# Designing a minibinder against a Streptomyces NTF2 family protein

Our target was a nuclear transport factor 2 family protein from Streptomyces.

Target sequence: MAQSTPFRAAVEAGDLAALEALFTEDVRLYSPVKFRPFEGREMVLGLFGVLLRTFEDFHYVGELEGAARTNADDETAPAEALLFRTVVDGKQVHGMDLLQFDEDGKIKEFTVMVRPQSAAQAVQQAVYAGLVEAGLAPTPAQA

Starting binder: GDDSDEDDEEIFERMLREAAALLIQLLRESGSRSEEARQRALEMVKEYLYIQYGDPEYEEAIEEVIRRLEEYLASR

Structure prediction before any mutation:
């Protein structure tokens, strides 16, 4: 049974409390919207609240298991890649969630990659707007 | 695009102007001069900058912008 099974179930149910139990306290989420990660369980859960409201018709289409070096410490960790499809603002999005686990099976790093480029731009715009609505990012100043 | 035509100083100056304007706006909207309100505003400005200037080549410039804003707040 894959280590990602509880995570997939929680996402499909929209169950943020279940997700909270699956992350390490210092989890890092590497999003397509910026190079630096979102850091910490509280921030990452806030982001998932936005993602669950933003991604339409979200579903997983594949799973790969292995090991990969972490972004933070360059340490080899058990890893799973979950391939997904979703729609954001009318754009079809193909994506991959890379989950990396600690020795207790909790998610310590989470990397999201999406394609194509125009869909990635739509994701960035929609996620930023959602972060603003959630009080996690500011309304941009006029340039 | 336009980024290929700007040099590093021009990009830095634009970042600083945007960040300062945003910081001032956030502090005004909070209605508070407390250290907690200042730190929250700084964290919000950081989030804006790291998303708006999301490539790693901007990280040093962003950190310098934030340092300047911290100095500004400390002088108040």
């Amino acid at each position: 049974m894959a280590q990602s099974t509880p995570f997939r179930a929680a996402v499909e149910a929209g169950d943020l409390a279940a997700l909270e139990a699956l992350f390490t306290e210092d989890v890092r989420l590497y999003s397509p919207v910026k190079f630096r990660p979102f850091e910490g369980r509280e921030m990452v859960l806030g982001l998932f609240g936005v993602l669950l409201r933003t991604f339409e018709d979200f579903h997983y289409v594949g799973e790969l298991e292995g090991a990969a070096r972490t972004n933070a410490d360059d340490e080899t960790a058990p890893a799973e890649a979950l391939l997904f499809r979703t729609v954001v603002d009318g754009k079809q999005v193909h994506g991959m969630d890379l989950l990396q686990f600690d020795e207790d099976g909790k998610i310590k790093e989470f990397t999201v990659m999406v394609r194509p480029q125009s869909a990635a731009q739509a994701v960035q715009q929609a996620v930023y707007a959602g972060l603003v609505e959630a009080g996690l990012a500011p309304t941009p100043a006029q340039a | 695009g336009d980024d290929s035509d700007e040099d590093d100083e021009e990009i830095f100056e634009r970042m600083l102007r945007e960040a300062a304007a945003l910081l001032i706006q956030l502090l005004r909207e909070s209605g508070s001069r407390s250290e907690e309100a200042r730190q929250r505003a700084l964290e919000m400005v950081k989030e804006y900058l790291y998303i708006q200037y999301g490539d790693p080549e901007y990280e040093e410039a962003i950190e310098e912008v934030i340092r300047r804003l911290e100095e500004y707040l400390a002088s108040r």

Every structure and binding effect here was predicted by a model, and none is an experimental finding.

## 1. Leu26, Glu47 and Tyr50

Swapping in Leu26 to Glu, Glu47 to Arg and Tyr50 to Lys gave a far weaker predicted binder, which could not be reliably placed. On the binder's first helix, Leu26 had rested against target Pro138. On its second, Glu47 had formed a salt bridge with target Lys34, and Tyr50 had leaned on target Arg36. Positive charges facing that basic pair may have been repelled, though no mutation was isolated. We kept the starting design.

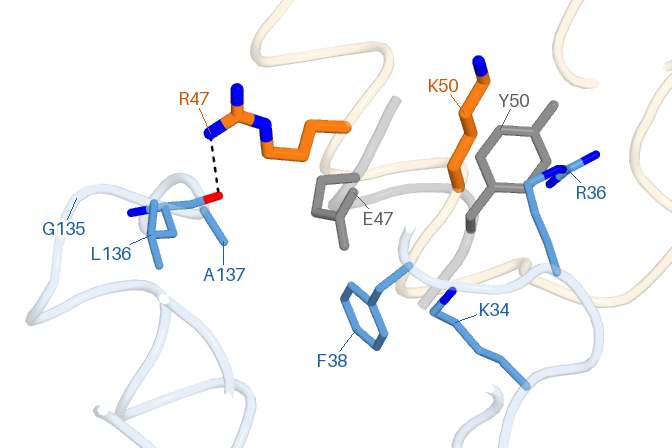
Glu47 to Arg and Tyr50 to Lys near target Lys34 and Arg36, with old side chains gray, new ones orange and target residues blue. The close-ups each come from a single predicted structure, whose polar contacts are dashed; the text counts only contacts that most of the models share.

## 2. Pro56

As a result of Pro56 to Ala, predicted affinity was neither gained nor lost. Both residues, in the binder's third helix, touched target Phe35, so the proline ring appeared dispensable. The starting design remained the current lead.

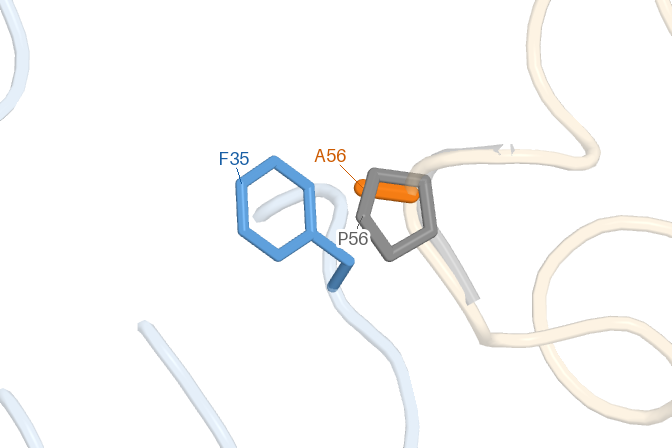
Pro56 to Ala beside target Phe35.

## 3. Met44, Ile51 and Pro56

The variant with Met44 to Leu, Ile51 to Phe and Pro56 to Ala seemed, in the model, to bind more strongly, and became the current lead. Leu44, in the second helix, kept methionine's contacts with target Leu136, Ala137 and Pro138, and Ala56 stayed on target Phe35.

Further along the second helix, Ile51 had met target Lys34, Gln124 and Tyr128. Phe51 also reached target Val33, Phe38, Val127 and Leu131. An aromatic ring filling this largely hydrophobic pocket was a plausible, though unisolated, source of the gain. Elsewhere, binder Arg40 gained a hydrogen bond to the backbone of target Gly135, and binder Glu59 met target Phe35.

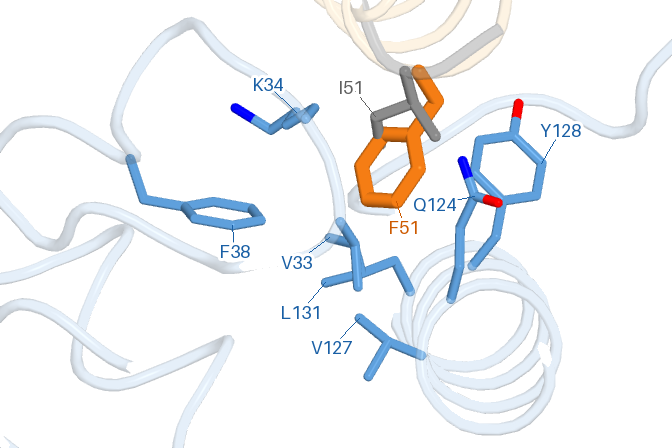
Ile51 to Phe among target Val33, Lys34, Phe38, Gln124, Val127, Tyr128 and Leu131.

## 4. Leu44

For Leu44 to Lys, the prediction was that binding weakened sharply, and we kept leucine. No dependable bound arrangement emerged. Leucine had covered target Leu136, Ala137 and Pro138, a nonpolar stretch of loop that presumably offered lysine's charge nothing to replace its surrounding water.

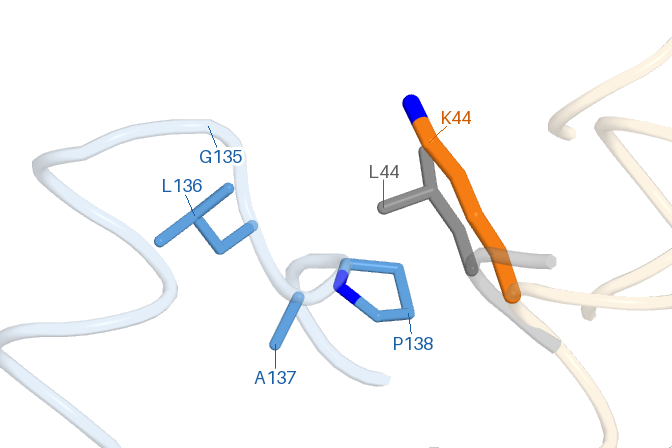
Leu44 to Lys beside target Gly135, Leu136, Ala137 and Pro138.

## 5. Phe51

With Phe51 to Asp swapped in, the binder ended up weaker in the prediction. Aspartate hydrogen-bonded to target Gln124 and touched Tyr128, but lost the rest of the ring's pocket. The polar contact apparently could not repay that lost hydrophobic burial, so Phe51 stayed.

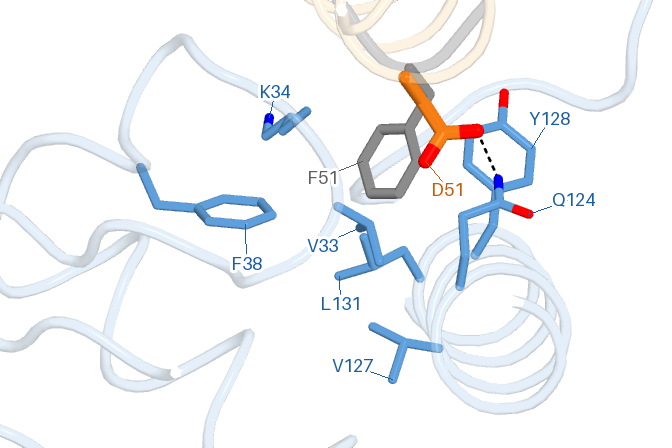
Phe51 to Asp, with target Phe38, Gln124, Val127, Tyr128 and Leu131.

## 6. Leu44, Glu59 and Glu63

As a result of Leu44 to Ile, Glu59 to Gln and Glu63 to Ala, much predicted affinity was lost, along with any well-defined placement. Both glutamates, on the third helix, had formed salt bridges with target Arg36, which neutral replacements could not preserve. Isoleucine, branching nearer the backbone, might also have fitted the target's Leu136 to Pro138 stretch poorly. We could not separate these effects, and kept the current lead.

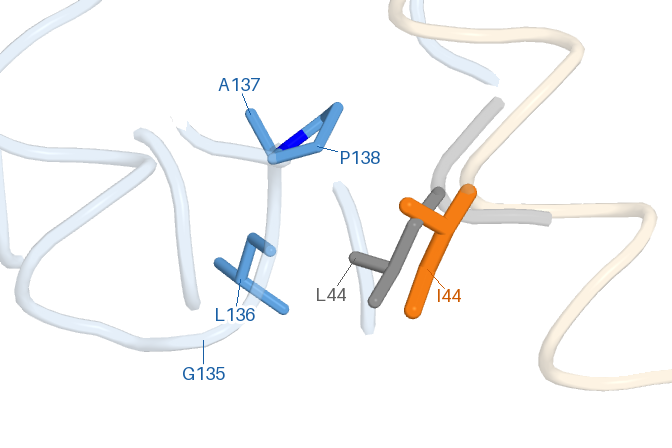
Leu44 to Ile next to target Leu136, Ala137 and Pro138.

## 7. Phe51, Asp55 and Ala56

It seemed that the variant with Phe51 to Ser, Asp55 to Phe and Ala56 to Phe bound far less strongly in the model, which could not settle on a complex. Serine was probably too small for the pocket Phe51 had filled. Binder Asp55, in a loop, had only grazed target Phe35, while Ala56 lay against it, so new rings there may have caused crowding. None was retained.

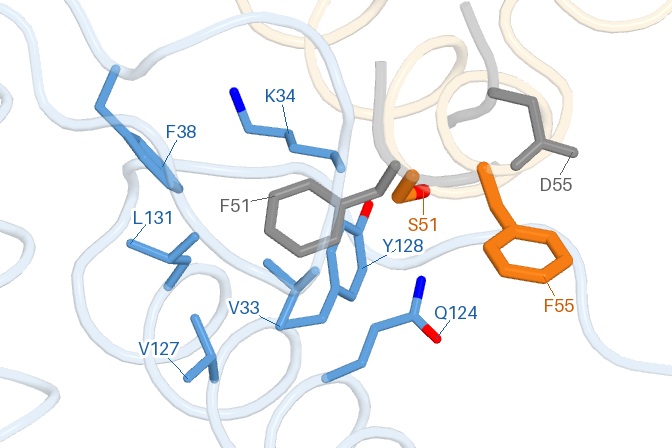
Phe51 to Ser and Asp55 to Phe, laid onto the earlier design's pose, with target Lys34, Phe38 and Tyr128.

## 8. Leu44, Gly54 and Glu59

For Leu44 to Tyr, Gly54 to Trp and Glu59 to Trp, the model's verdict was much weaker binding, with no trustworthy placement. Gly54, in the binder's loop, had made a backbone-to-backbone hydrogen bond with target Phe35. Glu59 had contacted target Phe35 and Arg36, and Leu44 the nonpolar stretch. My guess was that the large rings obstructed close approach, though any of them could have been responsible. We left them behind.

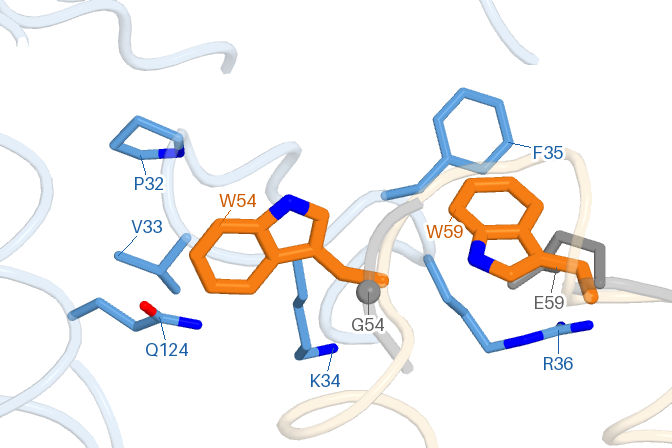
Gly54 to Trp and Glu59 to Trp, laid onto the earlier design's pose, near target Lys34, Phe35 and Arg36.

## 9. Leu22

Swapping in Leu22 to Ile made a stronger predicted binder, our new current lead. On the first helix, leucine had by then been touching only target Pro138. Isoleucine reached Ala141 too, as did binder Glu18. Moving the branch point apparently suited these small nonpolar target residues.

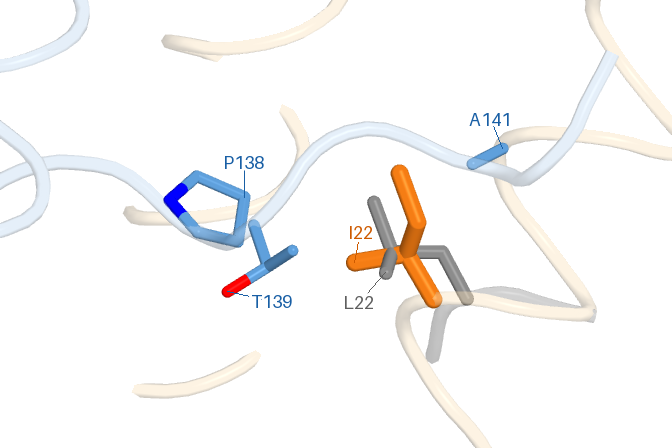
Leu22 to Ile beside target Pro138, Thr139 and Ala141.

## 10. Leu44

As a result of Leu44 to Glu, predicted affinity fell steeply. Where leucine had covered target Leu136, Ala137 and Pro138, glutamate merely brushed Pro138. Taken with the lysine result, this suggested that the patch disfavored charge of either sign. Leu44 stayed.

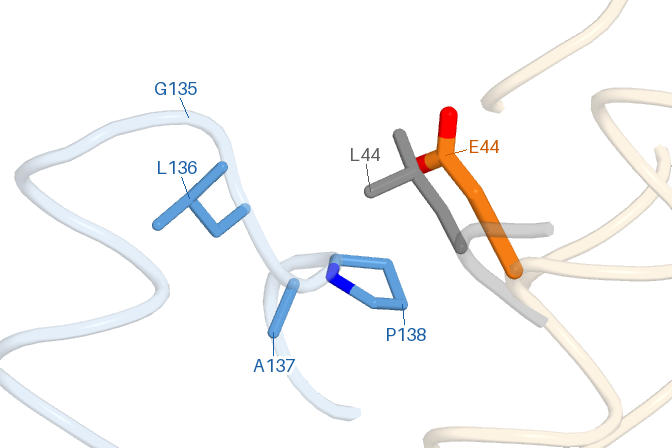
Leu44 to Glu, with target Leu136, Ala137 and Pro138.

## 11. Glu47, Phe51 and Glu59

The variant with Glu47 to Lys, Phe51 to Trp and Glu59 to Gly appeared to bind far less strongly in the model, and its position was uncertain. Binder Glu47 had paired with target Lys34 and touched Met43, so lysine risked repulsion. Tryptophan may have outgrown the Phe51 pocket, while glycine removed the side chain touching target Phe35 and could have loosened the third helix. We carried none forward.

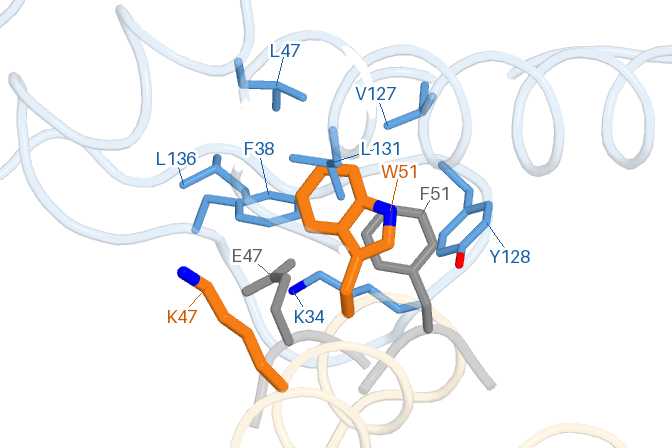
Phe51 to Trp and Glu47 to Lys, with target Lys34, Phe38, Tyr128 and Leu131.

## 12. Glu47

For Glu47 to Met, the prediction was that binding strengthened, giving a new current lead. The salt bridge to target Lys34 disappeared, but methionine kept the contact with target Met43 and added Phe38 and Ala137. A slim, flexible, nonpolar side chain apparently gained more on that surface than the charge pair had provided.

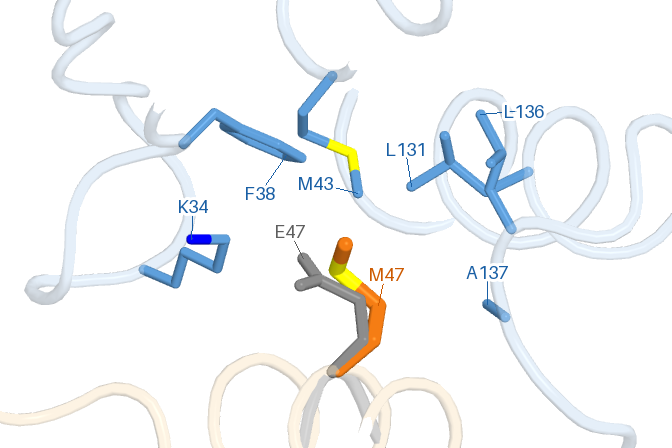
Glu47 to Met among target Lys34, Phe38, Met43 and Ala137.

## 13. Ile22, Arg40 and Leu44

With Ile22 to Lys, Arg40 to His and Leu44 to Gly swapped in, the binder ended up far weaker in the prediction and could not be docked convincingly. Lysine brought charge to the position facing target Pro138 and Ala141. Histidine, in the second helix, was perhaps too short for arginine's hydrogen bond to target Gly135, and glycine left no side chain to cover the nonpolar stretch. Each could have hurt, and the current lead stood.

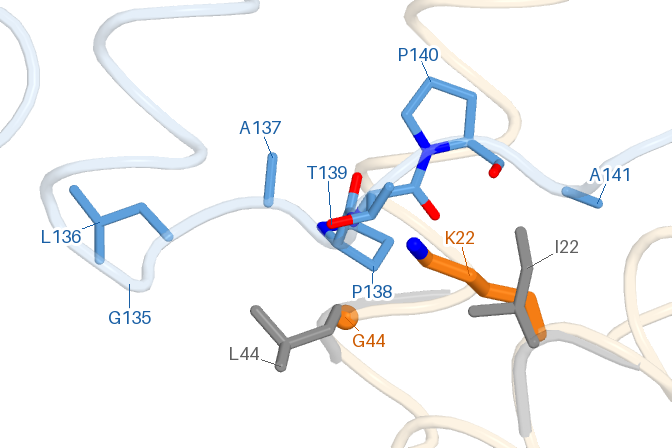
Ile22 to Lys and Leu44 to Gly, laid onto the earlier design's pose, along target Gly135 through Ala141.

## 14. Tyr50

As a result of Tyr50 to Asp, predicted affinity hardly moved. Tyrosine had leaned on target Arg36, whereas aspartate formed salt bridges with both Lys34 and Arg36. However, binder Lys46 now sat close to the like charge of target Arg36, and binder Arg40 lost its hydrogen bond to target Gly135. Gains and losses may have cancelled, and we kept tyrosine.

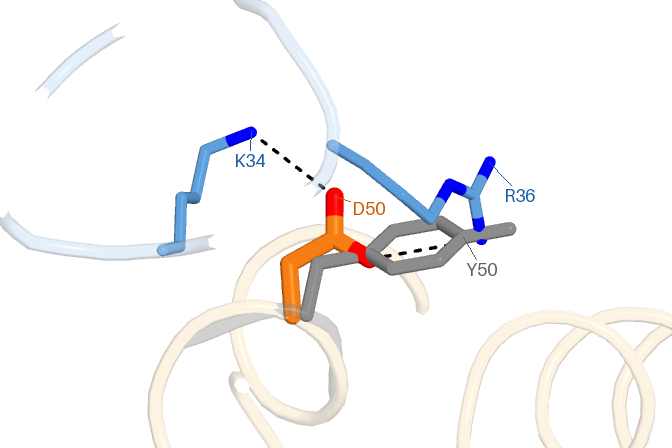
Tyr50 to Asp facing target Lys34 and Arg36.

## 15. Glu18, Leu44 and Phe51

It seemed that the variant with Glu18 to Ile, Leu44 to Asp and Phe51 to Leu bound far less strongly in the model, which found no reliable arrangement. Glu18, on the first helix, had touched target Ala141, and leucine offered less surface to the Phe51 pocket. Given the earlier charges at position 44, I suspected aspartate most, although it was not tested alone. The current lead was unchanged.

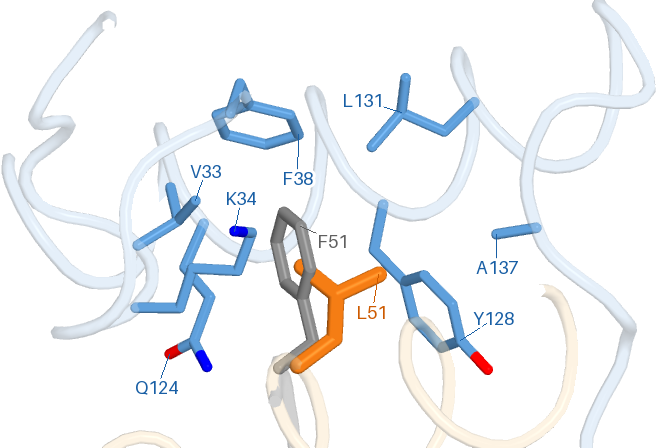
Phe51 to Leu, with target Val33, Phe38, Tyr128 and Leu131.

## 16. Lys46, Tyr50 and Gly54

For Lys46 to Gln, Tyr50 to Asp and Gly54 to Pro, the model indicated stronger binding, and this became the current lead. Asp50 again bridged to target Lys34 and Arg36. On the second helix, Lys46 had lacked a steady contact, and Gln46 only skimmed target Arg36. Pro54 kept the backbone hydrogen bond with target Phe35 and added contact with Lys34, while binder Glu18 left target Ala141.

Since Asp50 alone had made little difference, its companions probably mattered. Glutamine may have relieved the repulsion seen in step 14, and proline may have stiffened the loop, but we could not divide the credit.

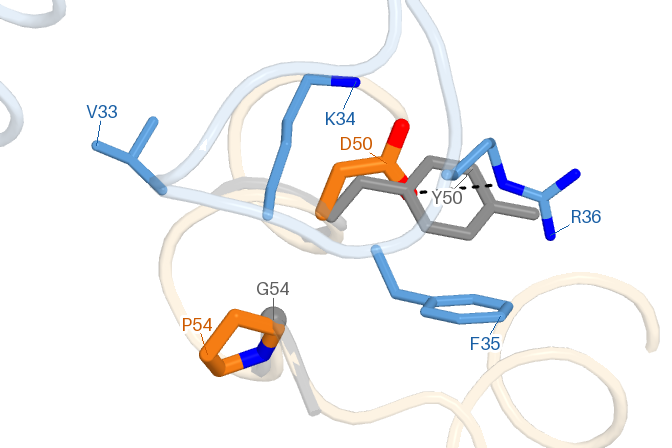
Tyr50 to Asp and Gly54 to Pro beside target Lys34, Phe35 and Arg36.

## 17. Met47

Swapping in Met47 to Tyr produced a far weaker predicted binder. Tyrosine still touched target Phe38 and Met43 but lost Ala137, while binder Glu59 picked up target Arg36. These modest changes did not fully explain so large a drop, though a rigid ring may have fitted less well than a flexible chain. We kept methionine.

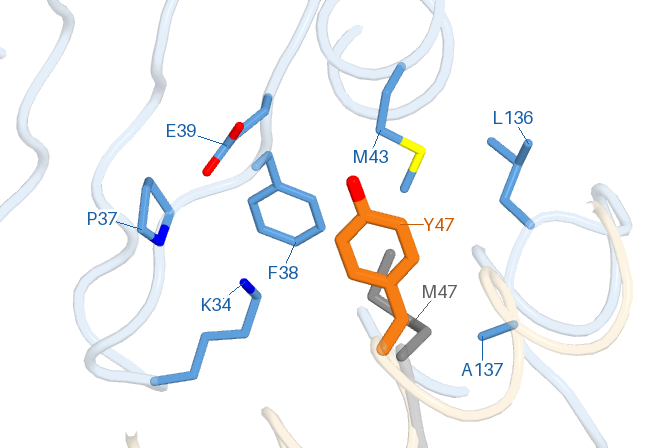
Met47 to Tyr, with target Phe38, Met43 and Ala137.

## What this target wants

The best design came from step 16. It was predicted to bind far better than the start, with a confidently modelled interface.

Final binder: GDDSDEDDEEIFERMLREAAAILIQLLRESGSRSEEARQRALELVQMYLDFQYPDAEYEEAIEEVIRRLEEYLASR

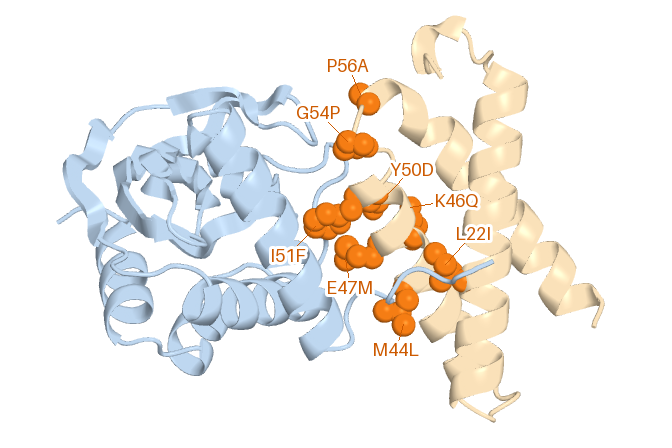
The final complex, with the target pale blue, the binder pale orange and side chains that differ from the start as orange spheres.

The predictions favored a well-fitted nonpolar face on the binder's second helix: phenylalanine at 51 in the pocket lined by target Phe38, Val127, Tyr128 and Leu131, methionine at 47 against target Phe38, Met43 and Ala137, and leucine at 44 over target Leu136 through Pro138. Binder Ile22, Leu26 and Tyr48 completed the cover around target Pro138, while binder Arg40 hydrogen-bonded to target Gly135.

Near target Lys34 and Arg36, the favored design carried acidic Asp50 and Glu63 with neutral Gln46, although new salt bridges alone brought no predicted gain. Binder Pro54 held the backbone hydrogen bond to target Phe35, and either alanine or proline served at 56.

The clearest things to avoid, by prediction, were lysine or glutamate at binder position 44, aspartate at 51 and tyrosine at 47. Positive charges facing the target's basic pair, and bulky rings in or just after the binder's loop, also looked unfavorable, though that evidence came from combined mutations.